Student: How does an antibody grip a site where arginines and lysines surround a small hydrophobic patch and stretches of exposed backbone? The target is an NlpC/P60 domain-containing protein.

Its sequence is: MTDNTGAAVARAAEALVGVPFRLHGRDPRIGLDCIGLVAAALRGAGRKVDPPAGYGLRNRDPADPDAIARRCALLPARGPVRGGDILMVRPGPAQMHLLVCAGPDRFIHAHAGLRRVVAMPGPMPWPILRQWRPAEKD

The starting antibody Fv is: VH: EVQLVQSGAEVKKPGSSVKVSCKASGGTFRNFKISWVRQAPGQGLEWMGAITVVEGTTNYAQKFQGRVTITADESTSTAYMELSSLRSEDTAVYYCARIDLDMQAFMYWGQGTLVTVSS VL: NFMLTQPHSVSESPGKTVTISCTRSSGSIDDRYVQWYQQRPGSAPTTVIYEDNKRPSGVPDRFSGSIDSSSNSASLTISGLKTEDEADYYCQSTGARSQAYIFGGGTKLTVL

In silico complex, binder last:
């Protein structure tokens, strides 16, 4: 296990598996949605996080996700997925979803249908719209 | 409500080991980090290490690496801290504290366990 | 890793306001959340501020936390001081894995 920031985020996300799903949920003691999951994983890795209140992927501002990522010290990334990467994916035509990579073939996301945070094996079945990587600050 | 109850005070000789328990009630134990913090007489708070219960993974402060072992037993909702090769400067009150998975704050503290190391 | 420096002691009269500082030695105070703990003699610490400026349930609103980026410090402010506020106060933040939780040296508050 390395001490890099991505590993810390991946571990924090893995620890959230089983947490209930809740639309607009931001508190893992009550429930999380996909934004709440990403925020909780970043916070669990010791990072400050300021996601917009009440914001959901269905309420998108066109400039919004890249600006929010920058505020959370998430840098654009390309190439193979690593543990700690944050993905924005398109599961359906009018849908956007956020998830945390626990590793190259393991993805953590808040699943509304299963009503909890789950781990999903690779390969990623949905188009990837954005890939971010936590900046190394410590 | 949420409580962390620690084992009782101990008197130890130099060179021996001590194992302190911390039983959690309230909340979902697997979702906690349990951290250990000590305080020598008249001194400040000193972090020793923590365990992320669901993963069973530990993180130790460099100062204690090699001497401290932290474990957790989900079936009893109890965490343990063992400190080996005790010296007189290890005389302190040892606290366990709970950190929720998305937090960096020690929101709940045990009552403390006094460990006295003397010949 | 970094250190958090607090004054050794502060004192003030009942009803007045006191501010306890917590200065970070390297890196930015803005990078990581700061917590504050109160410890009365013979007792375990309790949280009075978390995530820079949030109060746990049951903590009176006369306790407030703030961050000053220009001085690279956090502050705990207690207004309307009461004799029951007399205690030791510790700030805390997070660092690298080898010292994930870092405490300040503590400040003894005396209410005269």

Tutor: It has to accommodate charge, shape and hydrogen bonding together. All structures and binding outcomes here come from computer prediction, not laboratory measurement. Numbering is sequential along each chain; antibody residues are marked heavy or light, and the rest are the target's.

Student: The first round makes heavy D102S and light D30G. Heavy D102 rests against P28 and A40 and salt-bridges R43, while light D30's backbone hydrogen-bonds to K48. Would binding suffer?

Tutor: Yes, predicted binding suffers badly. No reliable complex emerges, so new contacts are unknown. Losing the R43 salt bridge may matter, though glycine could also loosen the light-chain loop.

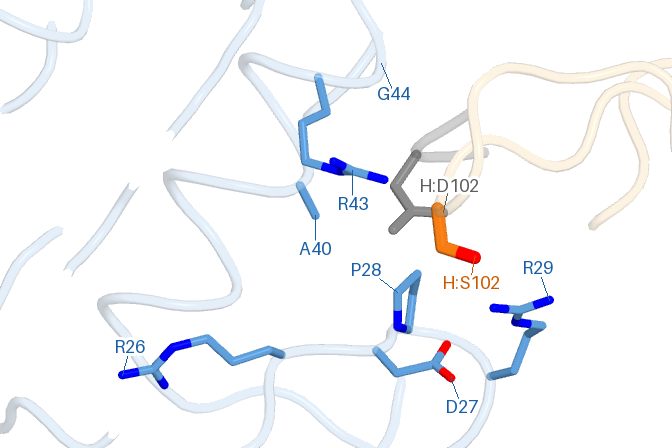
Heavy D102S is overlaid on the earlier pose near P28, A40 and R43, with the old side chain gray, the new one orange and target residues blue. The close-ups each come from a single predicted structure, whose polar contacts are dashed; the text counts only contacts that most of the models share.

Student: Heavy E55 touches R11 and hydrogen-bonds to A15's backbone, and heavy L101 covers A15 and L16. Do heavy E55D and heavy L101K, with light D30L beside K48, weaken or strengthen the grip?

Tutor: They greatly weaken the predicted grip, leaving the antibody's placement uncertain. Lysine on a hydrophobic patch near R29 looks costly, but any of these mutations could contribute.

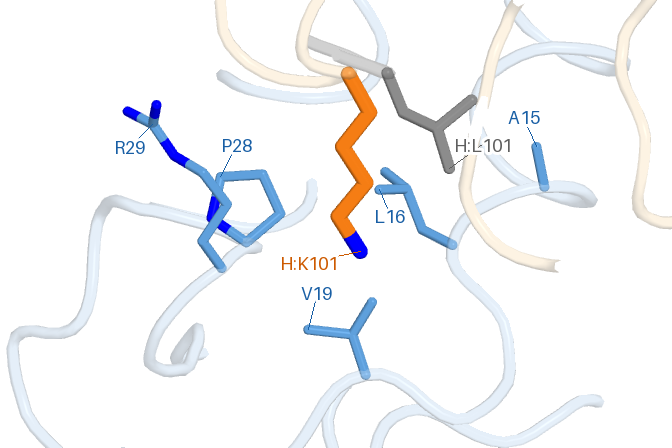
Heavy L101K is overlaid on the earlier pose near A15, L16 and R29.

Student: Assume heavy D102G, heavy M103G and light Y33T. Besides heavy D102's salt bridge, heavy M103 grazes R29 and R43, and light Y33 lies against K48 and hydrogen-bonds to V49's backbone. Is binding predicted to drop?

Tutor: Yes, steeply, with no dependable pose. Adjacent glycines probably make heavy CDR3 floppier, and threonine lacks tyrosine's reach.

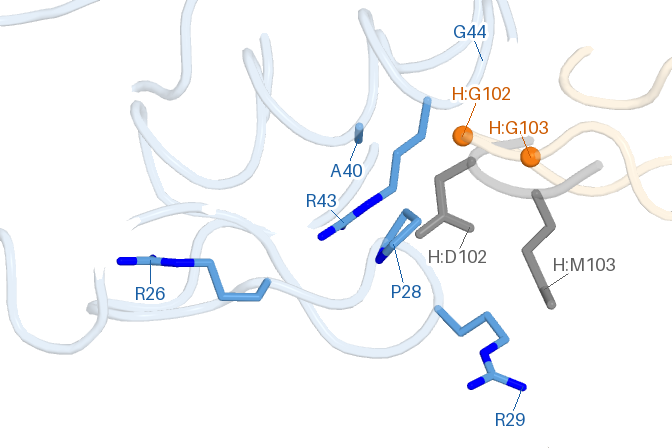
Heavy D102G and heavy M103G appear with P28, R29, A40 and R43.

Student: Any benefit from heavy D102F with light D52E? Those aspartates pair with R43 and K48, respectively.

Tutor: None; they are a large predicted liability, and the interface is unresolved. Phenylalanine replaces charge with bulk, while the longer glutamate may misalign the K48 pairing.

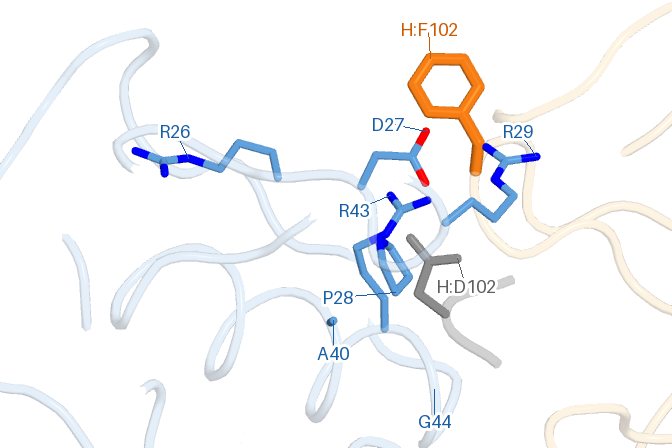
Heavy D102F is overlaid on the earlier pose near P28, A40 and R43.

Student: Light Y33S alone replaces the tyrosine contacting K48 and V49. Does it outperform the current lead, still the starting design?

Tutor: No, it is predicted to underperform severely, without a convincing pose. This isolates the tyrosine, whose broad ring presumably supports K48's long side chain as serine cannot.

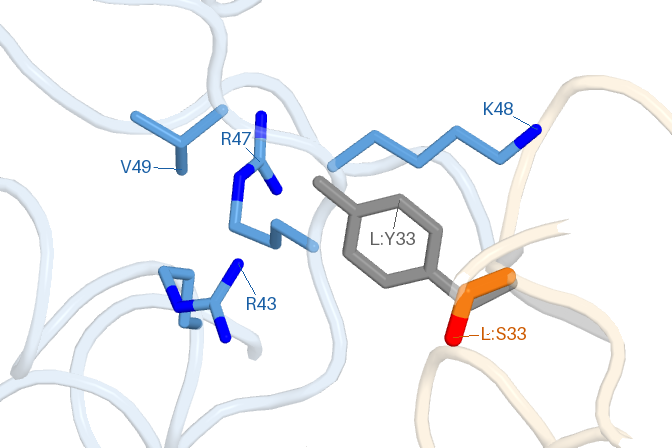
Light Y33S is overlaid on the earlier pose near K48 and V49.

Student: Heavy D100 salt-bridges R29, and heavy L101 sits on A15 and L16. With heavy D100K and heavy L101V, would binding suffer?

Tutor: Yes, modelled binding falls sharply, and no contacts can be trusted. Lysine may repel R29, and valine may be too short for the patch.

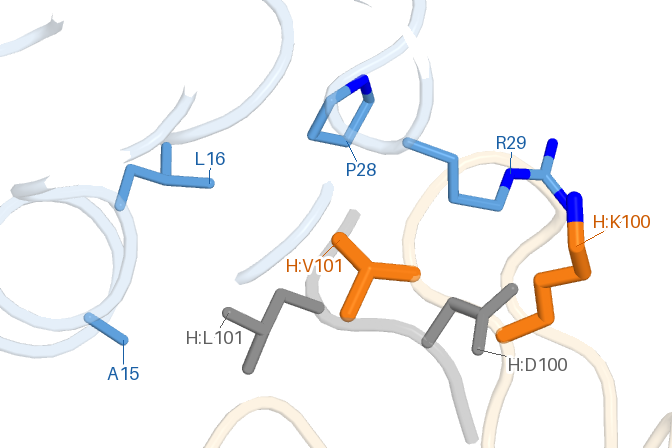
Heavy L101V and heavy D100K are overlaid on the earlier pose near A15, L16 and R29.

Student: Light D52 pairs with K48, while light R97 touches D3 and sits near the similarly charged R11. Do light D52Q and light R97Y loosen or tighten the hold?

Tutor: The computed hold is far looser, with no settled arrangement. Losing the K48 salt bridge could outweigh any relief near R11, or the tyrosine may fit poorly.

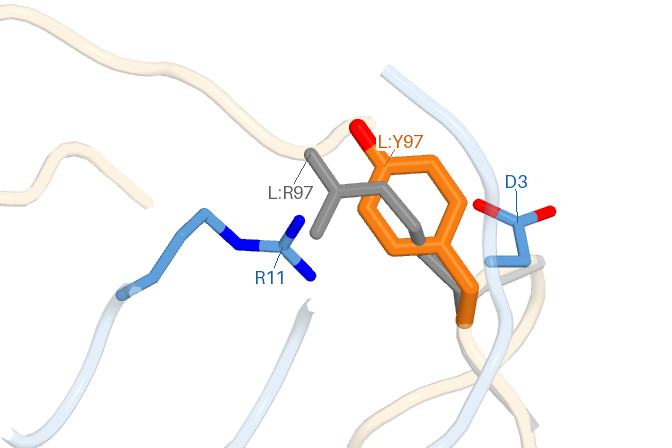
Light R97Y is overlaid on the earlier pose near D3 and R11.

Student: Suppose heavy D100E lengthens R29's partner, and light G95Y replaces a glycine with no regular target contact. Is binding predicted to drop?

Tutor: No, it is predicted to rise, and both mutations enter the current lead. Heavy E100 has no consistent contact here, but light Y95 lies against D138, which also gains a salt bridge from light R24 and a hydrogen bond from light A96's backbone. Engaging the end of the target chain plausibly explains the gain, although neither mutation is tested alone.

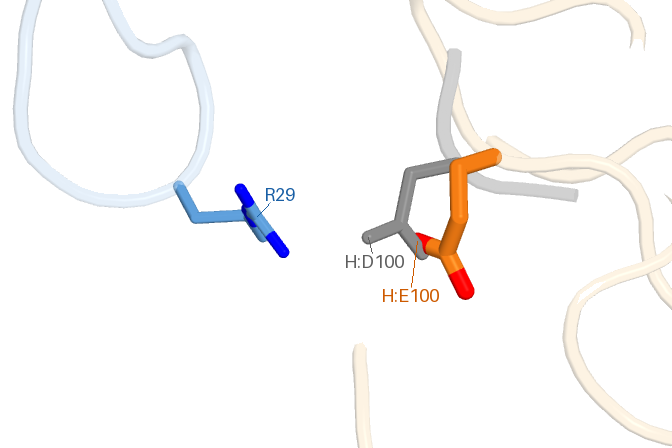
Heavy D100E appears with R29.

Student: Any benefit from heavy L101I, light R32L and light S98D? The leucine covers A15 and L16, the arginine touches G46, hydrogen-bonds to its backbone and salt-bridges D138, and the serine has no stable partner.

Tutor: None; the prediction shows a major loss and no credible pose. Leucine cannot reproduce light R32's polar bonds, and isoleucine's branching or the added acid may also hurt.

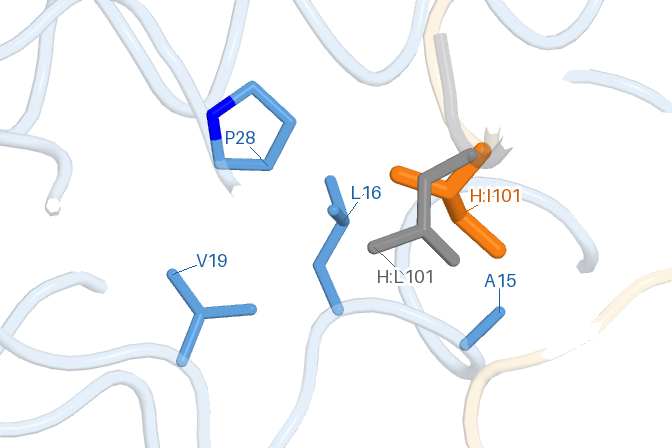
Heavy L101I appears with A15, L16, V19 and P28.

Student: Heavy N31 only brushes A15. Is it fair to say heavy N31R outperforms the current lead?

Tutor: Yes, it is predicted to bind better, and it carries forward. The arginine hydrogen-bonds to G18's backbone and rests on V19. Its length apparently lets heavy CDR1 reach this uncharged stretch of loop.

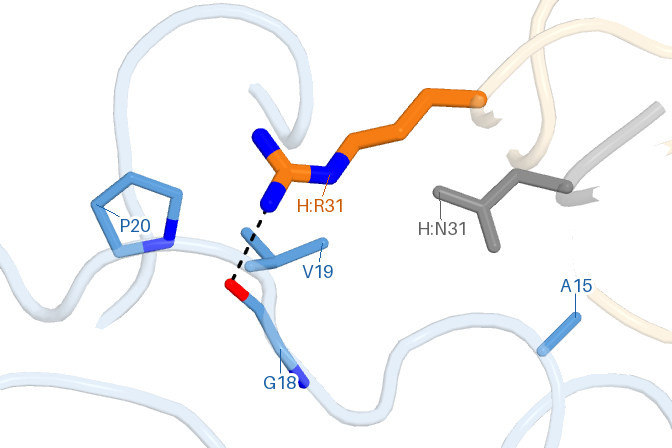
Heavy N31R appears with A15, G18, V19 and P20.

Student: Heavy D102 now touches P28 and A40 and holds R43 through both a salt bridge and a backbone hydrogen bond. With heavy D102G alone, would binding suffer?

Tutor: Yes, predicted binding suffers. Glycine merely skims those residues; heavy E55 also loses A15, and light R32 stops packing against G46. New contacts from light D31 to K137, light Y33 to R43 and light R97 to D138 do not compensate. The aspartate probably anchors the loop, consistent with the earlier losses involving serine, glycine and phenylalanine here.

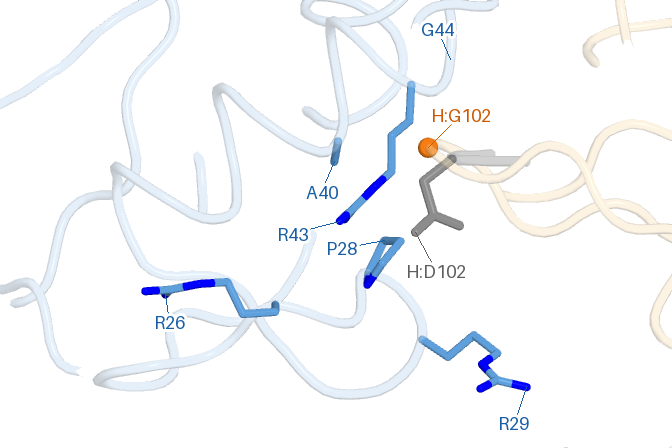
Heavy D102G appears with P28, A40, R43 and G44.

Student: Heavy L101 still covers its patch, light D31 sits near the likewise negative D138, and light R97 grazes T2, D3 and D138. Do heavy L101Q, light D31L and light R97G weaken or strengthen the grip?

Tutor: They are expected to weaken it drastically, with no clear binding geometry. Polar glutamine may suit A15 and L16 poorly. Every variant replacing this leucine fares badly, though always alongside other mutations.

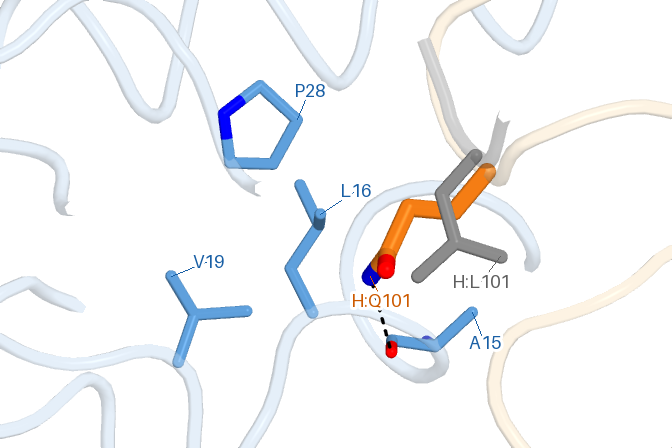
Heavy L101Q appears with A15, L16, V19 and P28.

Student: Assume light S28Y, light D31N and light T94Y. The serine has no lasting contact, the aspartate neighbours D138, and the threonine just reaches G46. Is binding predicted to drop?

Tutor: No, it is predicted to rise, so all three join the current lead. Light Y94 settles against G46, light N31 lightly touches K48, K137 and D138, and light Y28 finds no regular partner. Added packing and reduced repulsion are both plausible causes; the contacts suggest no role for light Y28.

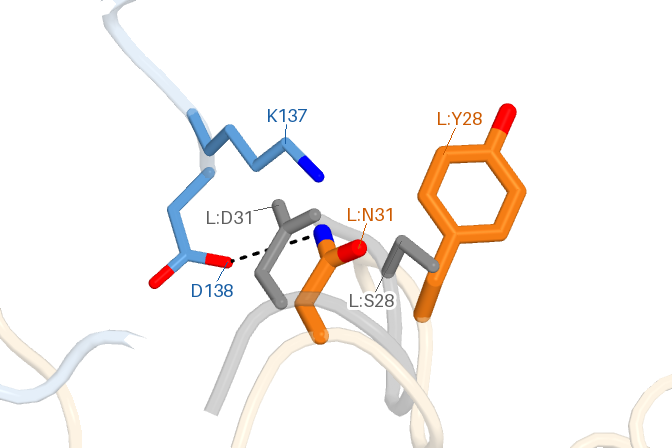
Light D31N and light S28Y appear with K137 and D138.

Student: Any benefit from heavy K33R with light Y33I? The lysine grazes G44, and the tyrosine still lies against K48.

Tutor: None; predicted binding is far poorer, and the pose is unreliable. The arginine may contribute, but together with the serine and threonine results, this suggests light position 33 needs more than a smaller polar or hydrophobic side chain offers.

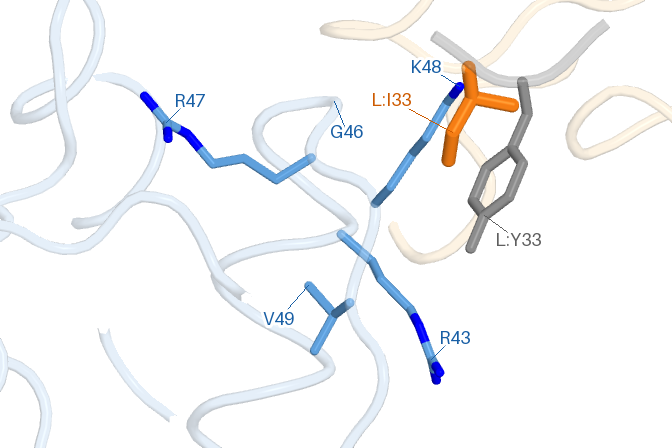
Light Y33I appears with R43, K48 and V49.

Student: Heavy E55 hydrogen-bonds to A15's backbone, and light E51 salt-bridges R43. Does heavy E55S with light E51W outperform the current lead?

Tutor: No, it underperforms in the prediction. Heavy S55 keeps no steady contact, and light W51 presses against R43. Heavy D102 loses its salt bridge and backbone bond to R43, and heavy L101 leaves L16. Tryptophan may disrupt the acids' hold on R43, but the serine could share responsibility.

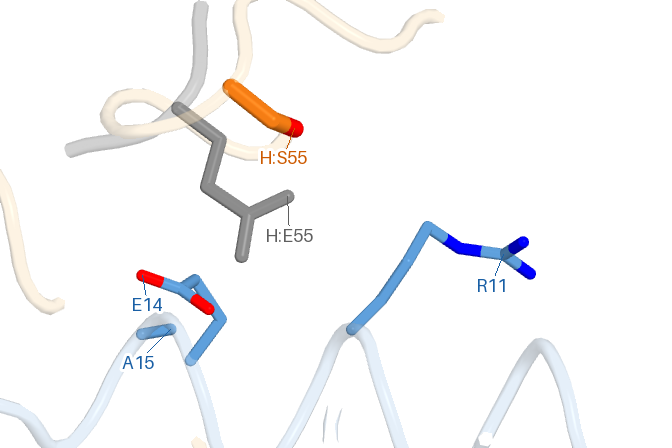
Heavy E55S appears with R11, E14 and A15.

Student: Which design ranks highest overall?

Tutor: The one carrying heavy N31R and heavy D100E with light S28Y, light D31N, light T94Y and light G95Y. Its predicted binding is far better than the start's, and its interface is confidently modelled.

Its sequence is: VH: EVQLVQSGAEVKKPGSSVKVSCKASGGTFRRFKISWVRQAPGQGLEWMGAITVVEGTTNYAQKFQGRVTITADESTSTAYMELSSLRSEDTAVYYCARIELDMQAFMYWGQGTLVTVSS VL: NFMLTQPHSVSESPGKTVTISCTRSSGYIDNRYVQWYQQRPGSAPTTVIYEDNKRPSGVPDRFSGSIDSSSNSASLTISGLKTEDEADYYCQSYYARSQAYIFGGGTKLTVL

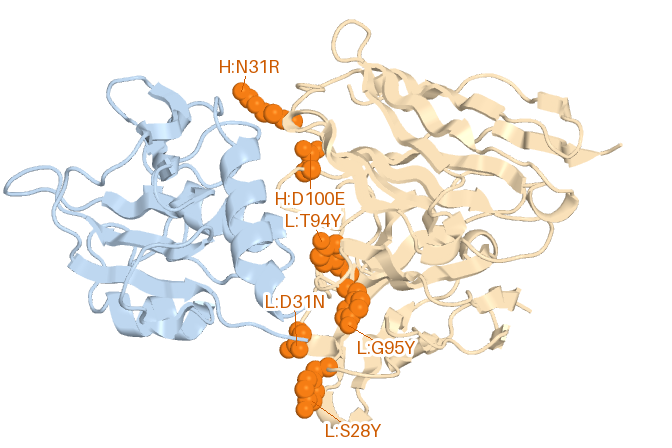
The whole final complex shows the target in pale blue and the antibody in pale orange, with side chains that differ from the start as orange spheres.

Student: What does this target want from a binder?

Tutor: The predictions favor acids facing its basic residues: heavy D102 and light E51 at R43, light D52 at K48, and an acid at heavy 100, where glutamate touches R29 in the best design. They favor leucine at heavy 101 over A15 and L16, and tyrosine at light 33 against K48.

Exposed backbone suits long polar side chains: heavy R31 at G18, heavy E55 at A15, heavy Q104 at R43 and G44, and light R32 at G46. Near D138, the favored combination is light R24 and light R32 with a neutral light 31. Tyrosines at light 94 and 95 accompany gains, though only light Y94 keeps a clear contact in the best design.

Single mutations support heavy R31, heavy D102 and light Y33; the rest is inferred from grouped mutations or contacts. The predictions argue against removing the acids that hold R43 and K48, making heavy 101 polar, or shrinking light Y33.